The surface this binder covers is a helix with exposed hydrophobic side chains, bordered by basic residues, loops and a strand. It belongs to bacterial cyclic pyranopterin monophosphate synthase, an enzyme of molybdenum cofactor biosynthesis.

Target sequence: MTEEFSHLDADGRARMVDVSGKEPTVRIARVRAEVQLNAGTMRLLVQKALPKGEVLGTARIAGVLAAKRTFELIPLCHPLPLDFADVSFTVDEAACVVHVEAEARTSARTGVEMEALIAAQVAAATIYDMCKAVQKDIRITNCRLVYKSGGKSGLFEAD

The starting design is a helical minibinder of 84 residues: MHKELWERAIRLFEENIESALDEGNLGYVAMFLGMLAKEAKFWYEYSEKDPKYGEKYYEDAKYLEKEYKKILKYAKKRIKEMKQ

The predicted pose of the binder on its target:
Amino acid sequence: MTEEFSHLDADGRARMVDVSGKEPTVRIARVRAEVQLNAGTMRLLVQKALPKGEVLGTARIAGVLAAKRTFELIPLCHPLPLDFADVSFTVDEAACVVHVEAEARTSARTGVEMEALIAAQVAAATIYDMCKAVQKDIRITNCRLVYKSGGKSGLFEAD
Amino acid sequence: MHKELWERAIRLFEENIESALDEGNLGYVAMFLGMLAKEAKFWYEYSEKDPKYGEKYYEDAKYLEKEYKKILKYAKKRIKEMKQ
Repeated sequence: MTEEFSHLDADGRARMVDVSGKEPTVRIARVRAEVQLNAGTMRLLVQKALPKGEVLGTARIAGVLAAKRTFELIPLCHPLPLDFADVSFTVDEAACVVHVEAEARTSARTGVEMEALIAAQVAAATIYDMCKAVQKDIRITNCRLVYKSGGKSGLFEAD
Repeated sequence: MHKELWERAIRLFEENIESALDEGNLGYVAMFLGMLAKEAKFWYEYSEKDPKYGEKYYEDAKYLEKEYKKILKYAKKRIKEMKQ
């Protein structure tokens, strides 16, 4: 019940024309997460020898598609017109970790951190699902926002 | 919905299917095509449930279905060539 108020004021359109603070801005969010594997699972992942297929390609697609569906999954999120969503991976064989990073972008008055978060989590869950036949104790850890730009709160960066 | 997002998603499907075809892995080809078909079906069905955005979701589904058919036709051609 926030806005109704401020962004829905009697001349919300006048403020749009006035351009300050009412224009849609480019909103970017990046979320990182980690998938912790054991050495055997990591070896199979790298060799593309897992029984359910090509894990990272499948996970990337799943995460991108999930970003679009965030409004269906998170009850208080509204549909957003995403301009961009992607998921990337860094495989750390020595630590047996797959690092997941999701990015979402839009031009809107609302940020996209939930879209990036859902993309990262669904990608991580897809890695989990495709590896679970060979490892029961896979952990998805450390899911967090690492970058946000645009909007009233400005720039946010973290590790 | 913004068309750039869907064009990017289709490019990811194309890249993964092309790689699977190059490796002769027809199981992966079928899997990725299945994922794309399933996504188109979801948006067709969801478009009927959302009175506010239904037309937009329907157009998204039509685009995904069109691209699915293009990729399927290409994959079938490549598979025929592999059987020679």

All structures and binding effects here come from computation rather than experiment. Each design modifies the reference, meaning the best design so far, and is ranked against it. Replacements are always in the binder, and target residues are marked as such.

Problem: L12, on the binder's first helix, rests against target R60 and V64. Does L12A help or harm binding?

Solution: It harms predicted binding, and no reliable pose emerges. Alanine is probably too short to cover this patch.

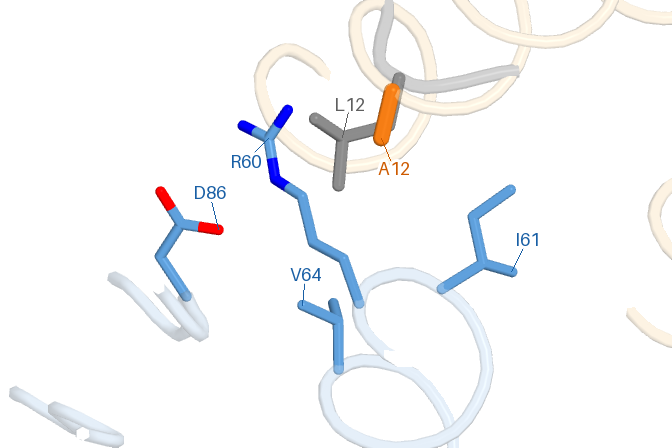
L12A beside target R60, I61, V64 and D86, with the old side chain gray, the new one orange and target residues blue. Throughout, dashed lines are the polar contacts of just the one model drawn; the discussion ignores those that don't recur across predictions.

Problem: Suppose that same leucine, against target R60 and V64, undergoes L12M. Is that an upgrade?

Solution: More of a wash, as modelled, so leucine stays. Methionine keeps both contacts and adds target I61, while binder R8 stops packing against target D86. A flexible hydrophobic chain of similar size seems to serve equally well.

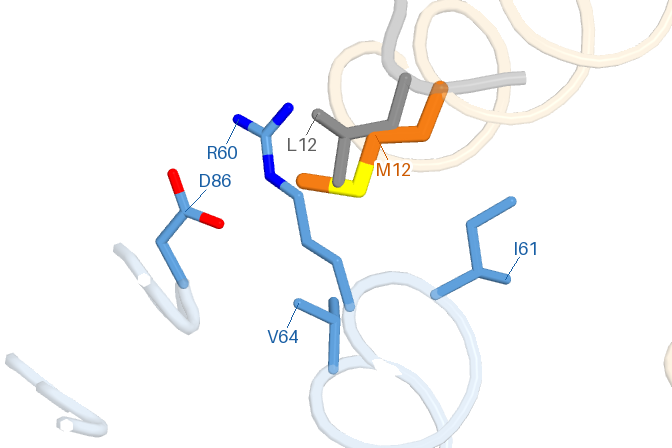
L12M with target R60, I61, V64 and D86.

Problem: Terminal M1 grazes target P81, and M35 on the second helix meets target T58 and I61. True or false: M1Y/M35E boosts affinity?

Solution: False; predicted affinity falls, and the pose is uncertain. Burying a carboxylate beside isoleucine could be costly, though the tyrosine may also contribute.

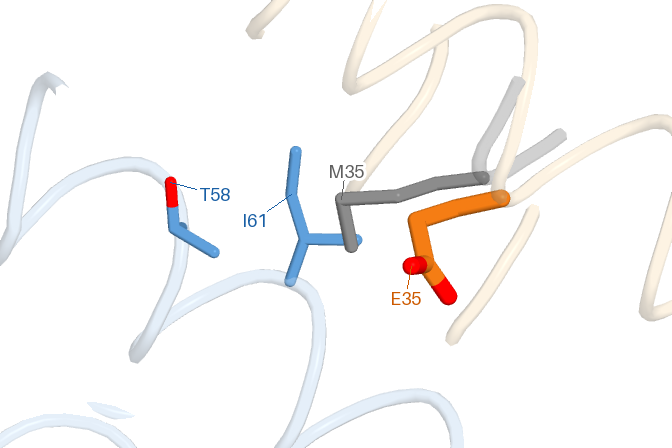
M35E, laid onto the earlier pose, near target T58 and I61.

Problem: Y57, on the third helix, touches target F71. Does Y57F tend to improve or spoil binding?

Solution: It tends to improve predicted binding, and this design becomes the reference. The phenylalanine meets target P79; elsewhere, binder E4 gains a salt bridge to target R105 and binder L5 leaves target K68. Shedding the hydroxyl may suit the ring's nonpolar surroundings.

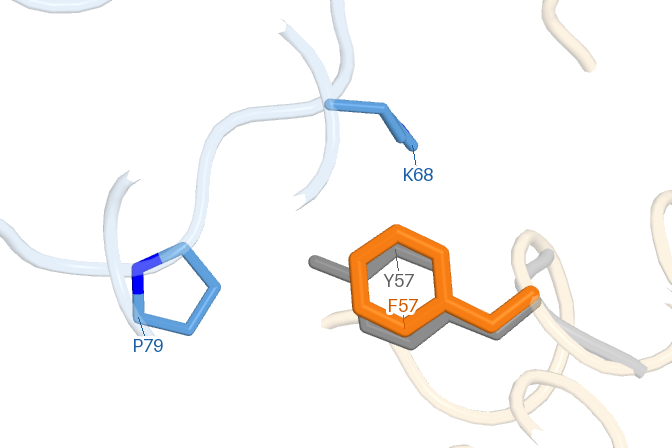
Y57F near target K68 and P79, with the old binder laid onto the new pose.

Problem: H2, in the opening loop, touches target P81. First-helix R8 lies against target F84 and forms a salt bridge with target D86, close to the like charge of target R60. Does H2I/R8D help or harm?

Solution: It greatly harms modelled binding, leaving no dependable pose. Aspartate would face the acidic target D86, a plausible source of repulsion, but neither replacement is tested alone.

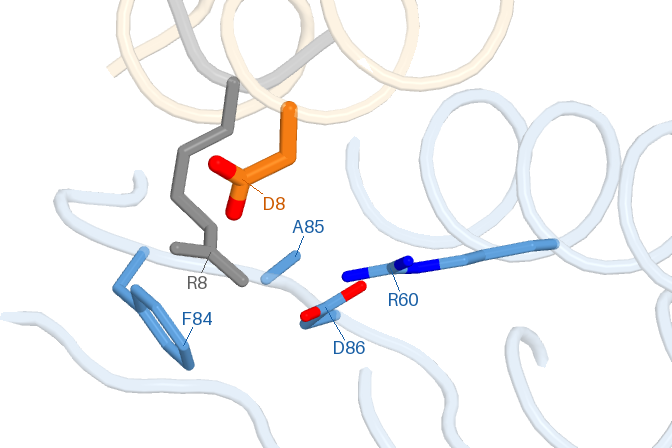
R8D, laid onto the earlier pose, with target R60, F84, A85 and D86.

Problem: R8 pairs with target D86, while F13 on the same helix covers target I61 and L65. Would R8W/F13I be an upgrade?

Solution: No, a predicted downgrade, with no trustworthy structure to inspect. Tryptophan cannot keep the salt bridge, and isoleucine may cover less hydrophobic surface; either could matter.

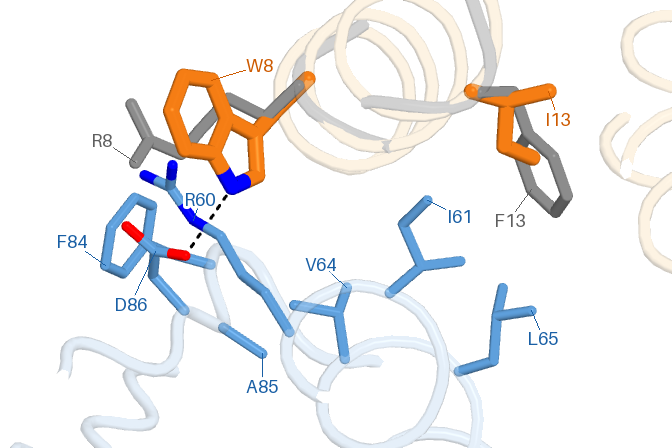
R8W/F13I among target R60, I61, L65, F84 and D86.

Problem: N16, on the first helix, sits against target G57 and I61, and Y46, on the second, against target F71 and P79. True or false: N16S/Y46F raises affinity?

Solution: False; computed affinity drops, and the binder's placement is unclear. Serine may leave a gap, or the tyrosine hydroxyl may be useful here.

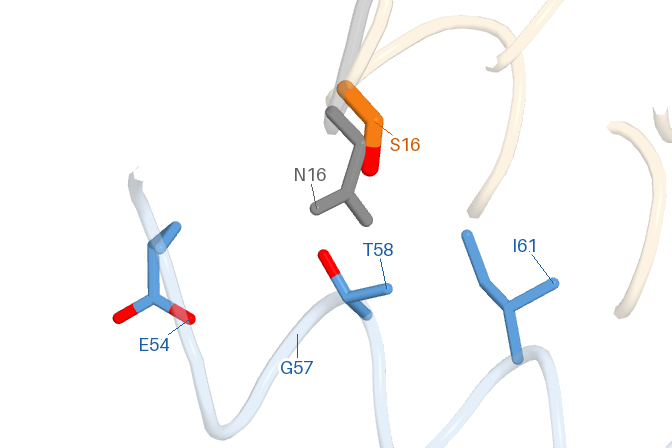
N16S with target E54, G57, T58 and I61.

Problem: Y46 spans target F71 and P79. Is Y46I alone likely to improve binding or spoil it?

Solution: It is predicted to spoil it. Isoleucine holds target F71 but loses target P79, and the bridge from binder E4 to target R105 disappears. Reaching both rings apparently takes a longer side chain.

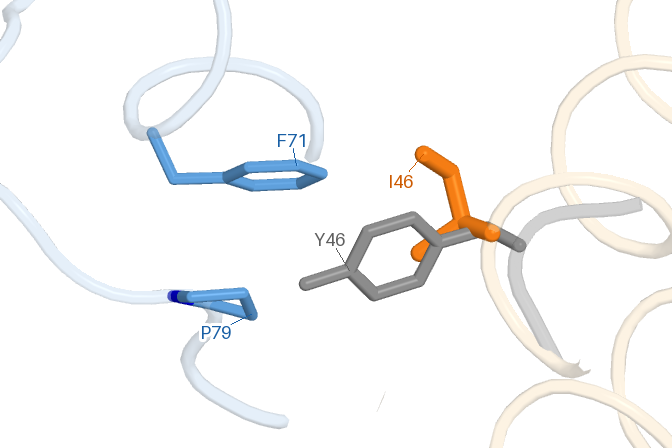
Y46I beside target F71 and P79.

Problem: R8 contacts target F84 and D86 near target R60, while second-helix Y28 hydrogen-bonds to the backbone of target K52 and G53. Does R8H/Y28F help or harm?

Solution: It greatly helps predicted binding, and both replacements enter the reference. H8 keeps the packing and hydrogen-bonds to target D86, while F28 meets target K52 and M130. Binder L5 trades target L82 for K68 and A85. Largely neutral histidine may satisfy the aspartate without repelling target R60, though its share of the gain cannot be separated from that of F28.

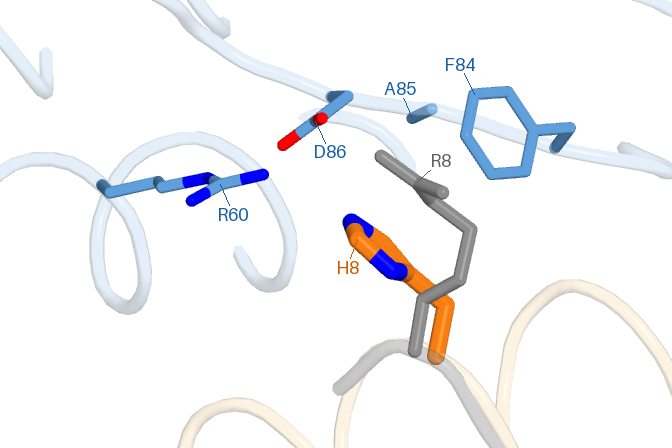
R8H with target R60, F84, A85 and D86.

Problem: Suppose N16, against target G57 and I61, takes the replacement N16D. Is that an upgrade?

Solution: No, a large predicted downgrade, without a credible pose. The shape hardly changes, so charge is the likely cause: a carboxylate would be partly shielded from water, near target E54.

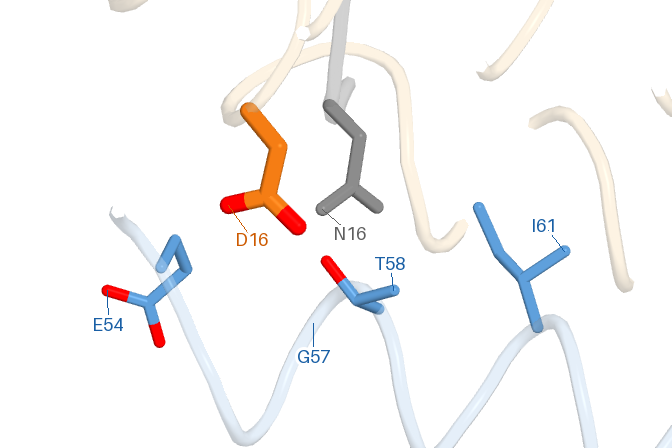
N16D, laid onto the earlier pose, with target E54, G57, T58 and I61.

Problem: First-helix L5 touches target K68, F84 and A85 and shares a backbone hydrogen bond with target D83; N16 meets target G57 and I61. True or false: L5F/N16T boosts affinity?

Solution: False; predicted affinity stays about level, and neither is kept. F5 adds packing with target V64, L82 and D83, but T16 loses target G57 and binder E4 leaves target F84. Gains and losses may cancel.

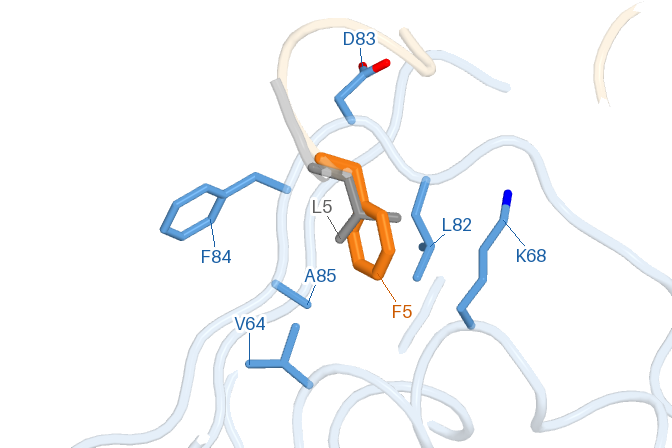
L5F among target V64, K68, L82, D83, F84 and A85.

Problem: On the first helix, E4 touches target F84 and pairs with target R105, while W6 lies over target L65 and K68. Does E4Y/W6K tend to improve or spoil binding?

Solution: It badly spoils modelled binding. Y4 only brushes target D83, K6 finds no lasting partner, and binder L5 loses its backbone hydrogen bond. Losing the salt bridge and the tryptophan's broad face, while placing lysine near target K68, probably loosens this end.

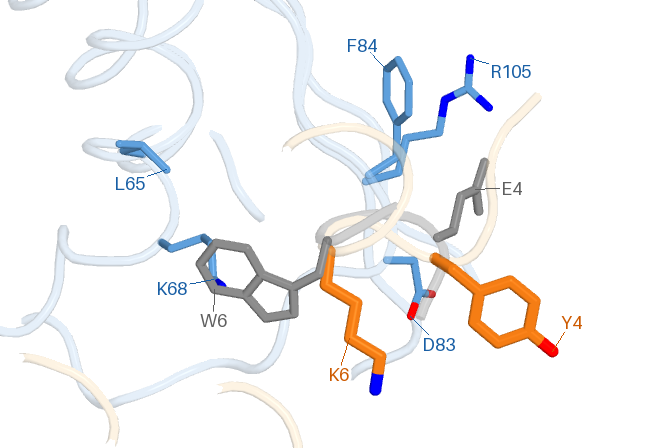
E4Y/W6K with target L65, K68, D83, F84 and R105.

Problem: N16 adjoins target G57 and I61, and F28 leans on target K52 and M130. Does N16M/F28K help or harm?

Solution: It harms computed binding. M16 adds target E54 to the old contacts, but K28 merely skims target K52, G53 and E54. Lost aromatic packing may outweigh anything methionine offers.

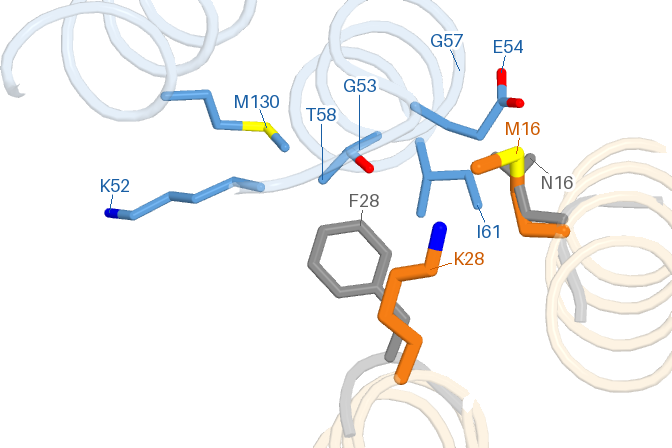
N16M/F28K near target K52, G53, E54, G57, I61 and M130.

Problem: L12 now nestles against target R60 and I61. Would L12F be an upgrade?

Solution: No, a severe predicted downgrade, with no convincing pose. Taken with alanine and methionine, this suggests a space that needs filling but cannot accommodate a rigid ring.

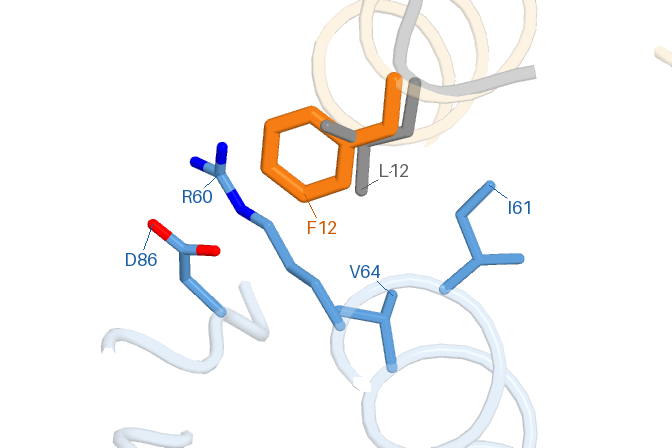
L12F with target R60, I61, V64 and D86.

Problem: K56, on the third helix, scarcely reaches target P81. True or false: K56F raises affinity?

Solution: False; expected affinity is about unchanged, so lysine stays. F56 makes no consistent contact, and packing elsewhere shifts both ways. The position seems too peripheral to reward a hydrophobic ring.

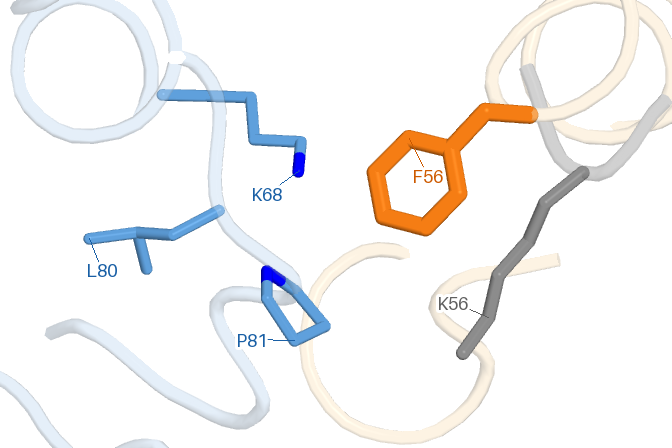
K56F near target K68, L80 and P81.

Problem: H2 hydrogen-bonds to target K68 and touches target P81, while L5 lies against target K68, F84 and A85. Is H2D/L5F likely to improve binding or spoil it?

Solution: It improves predicted binding, and both join the reference. D2 forms a salt bridge with target K68 and a hydrogen bond to the backbone of target L82. F5 adds target V64 and L82, although binder E4 loses its bridge to target R105. L5F brings no net gain alongside N16T, so either aspartate matters here or threonine masks a benefit there, or perhaps both.

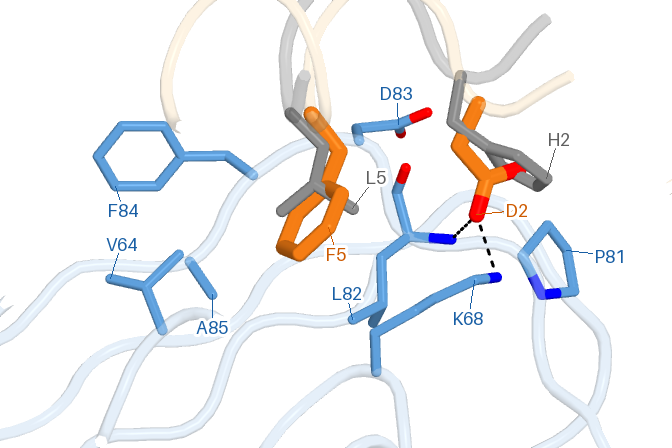
H2D/L5F among target V64, K68, P81, L82, F84 and A85.

Problem: On the second helix, F32 covers target T58 and I61, and M35 touches target I61. Does F32Y/M35F help or harm?

Solution: Neither, really, in the prediction, and the reference stands. Y32 adds a hydrogen bond to target T58, while F35 moves from target I61 to T58. The new bond may only repay the cost of displacing water.

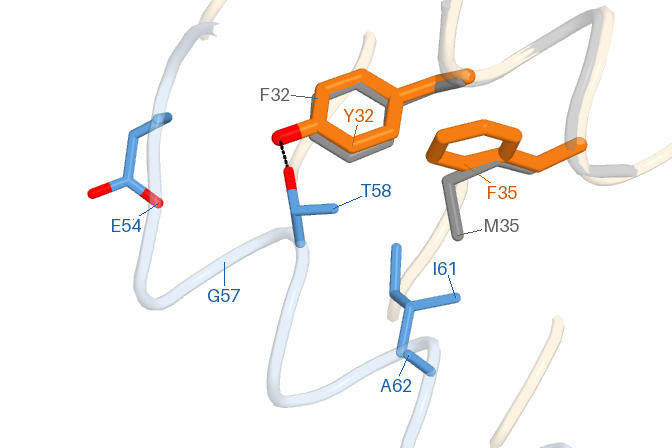
F32Y/M35F with target E54, G57, T58, I61 and A62.

Problem: F5 sits among target V64, K68, L82, F84 and A85, and M35 meets target I61. Would F5W/M35L be an upgrade?

Solution: No, a steep downgrade in modelled binding. W5 keeps those neighbours but loses the backbone hydrogen bond to target D83, and L35 has no stable contact. Tryptophan may wedge the backbones apart, while leucine may lack methionine's reach.

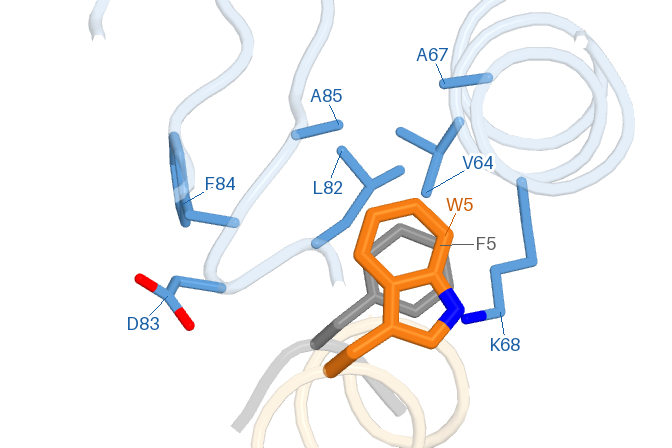
F5W among target V64, A67, K68, L82, D83, F84 and A85.

The best design overall carries H2D/L5F/R8H/Y28F/Y57F. Its predicted binding is far better than the start's, and its interface is modelled with confidence.

Final sequence: MDKEFWEHAIRLFEENIESALDEGNLGFVAMFLGMLAKEAKFWYEYSEKDPKYGEKFYEDAKYLEKEYKKILKYAKKRIKEMKQ

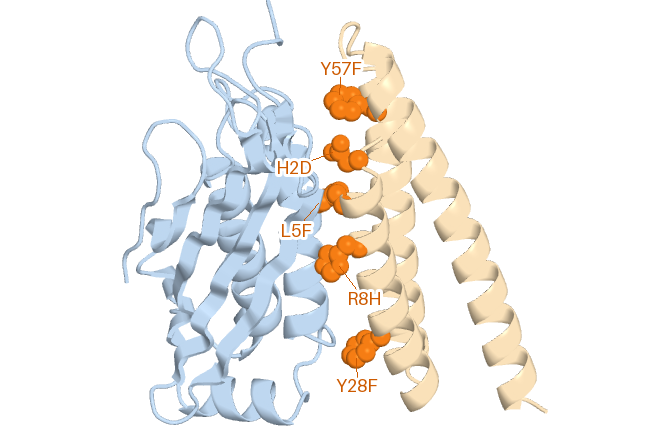
The final complex, with the target pale blue, the binder pale orange and side chains that differ from the start as orange spheres.

The predictions favor hydrophobic cover over target I61, V64 and L65, supplied by binder F5, W6, L12, F13, F32 and M35. Size appears to matter: position 12 prefers leucine or methionine to alanine or phenylalanine, and phenylalanine at 5 packs broadly while preserving the backbone bond to target D83. Aromatic side chains suit both ends, with binder F28 at the loop around target K52, and binder W43, Y46 and F57 around target F71 and P79.

The favored polar residues complement their neighbours: binder D2 pairs with target K68, binder E39 with target R69, and binder H8 with target D86, while neutral asparagine suits position 16. The predictions argue against aspartate at 16 and isoleucine at 46. With less certainty, because these replacements come in pairs, they also discourage acids at 8 or 35, lysine in place of the rings at 6 or 28, and tryptophan at 5.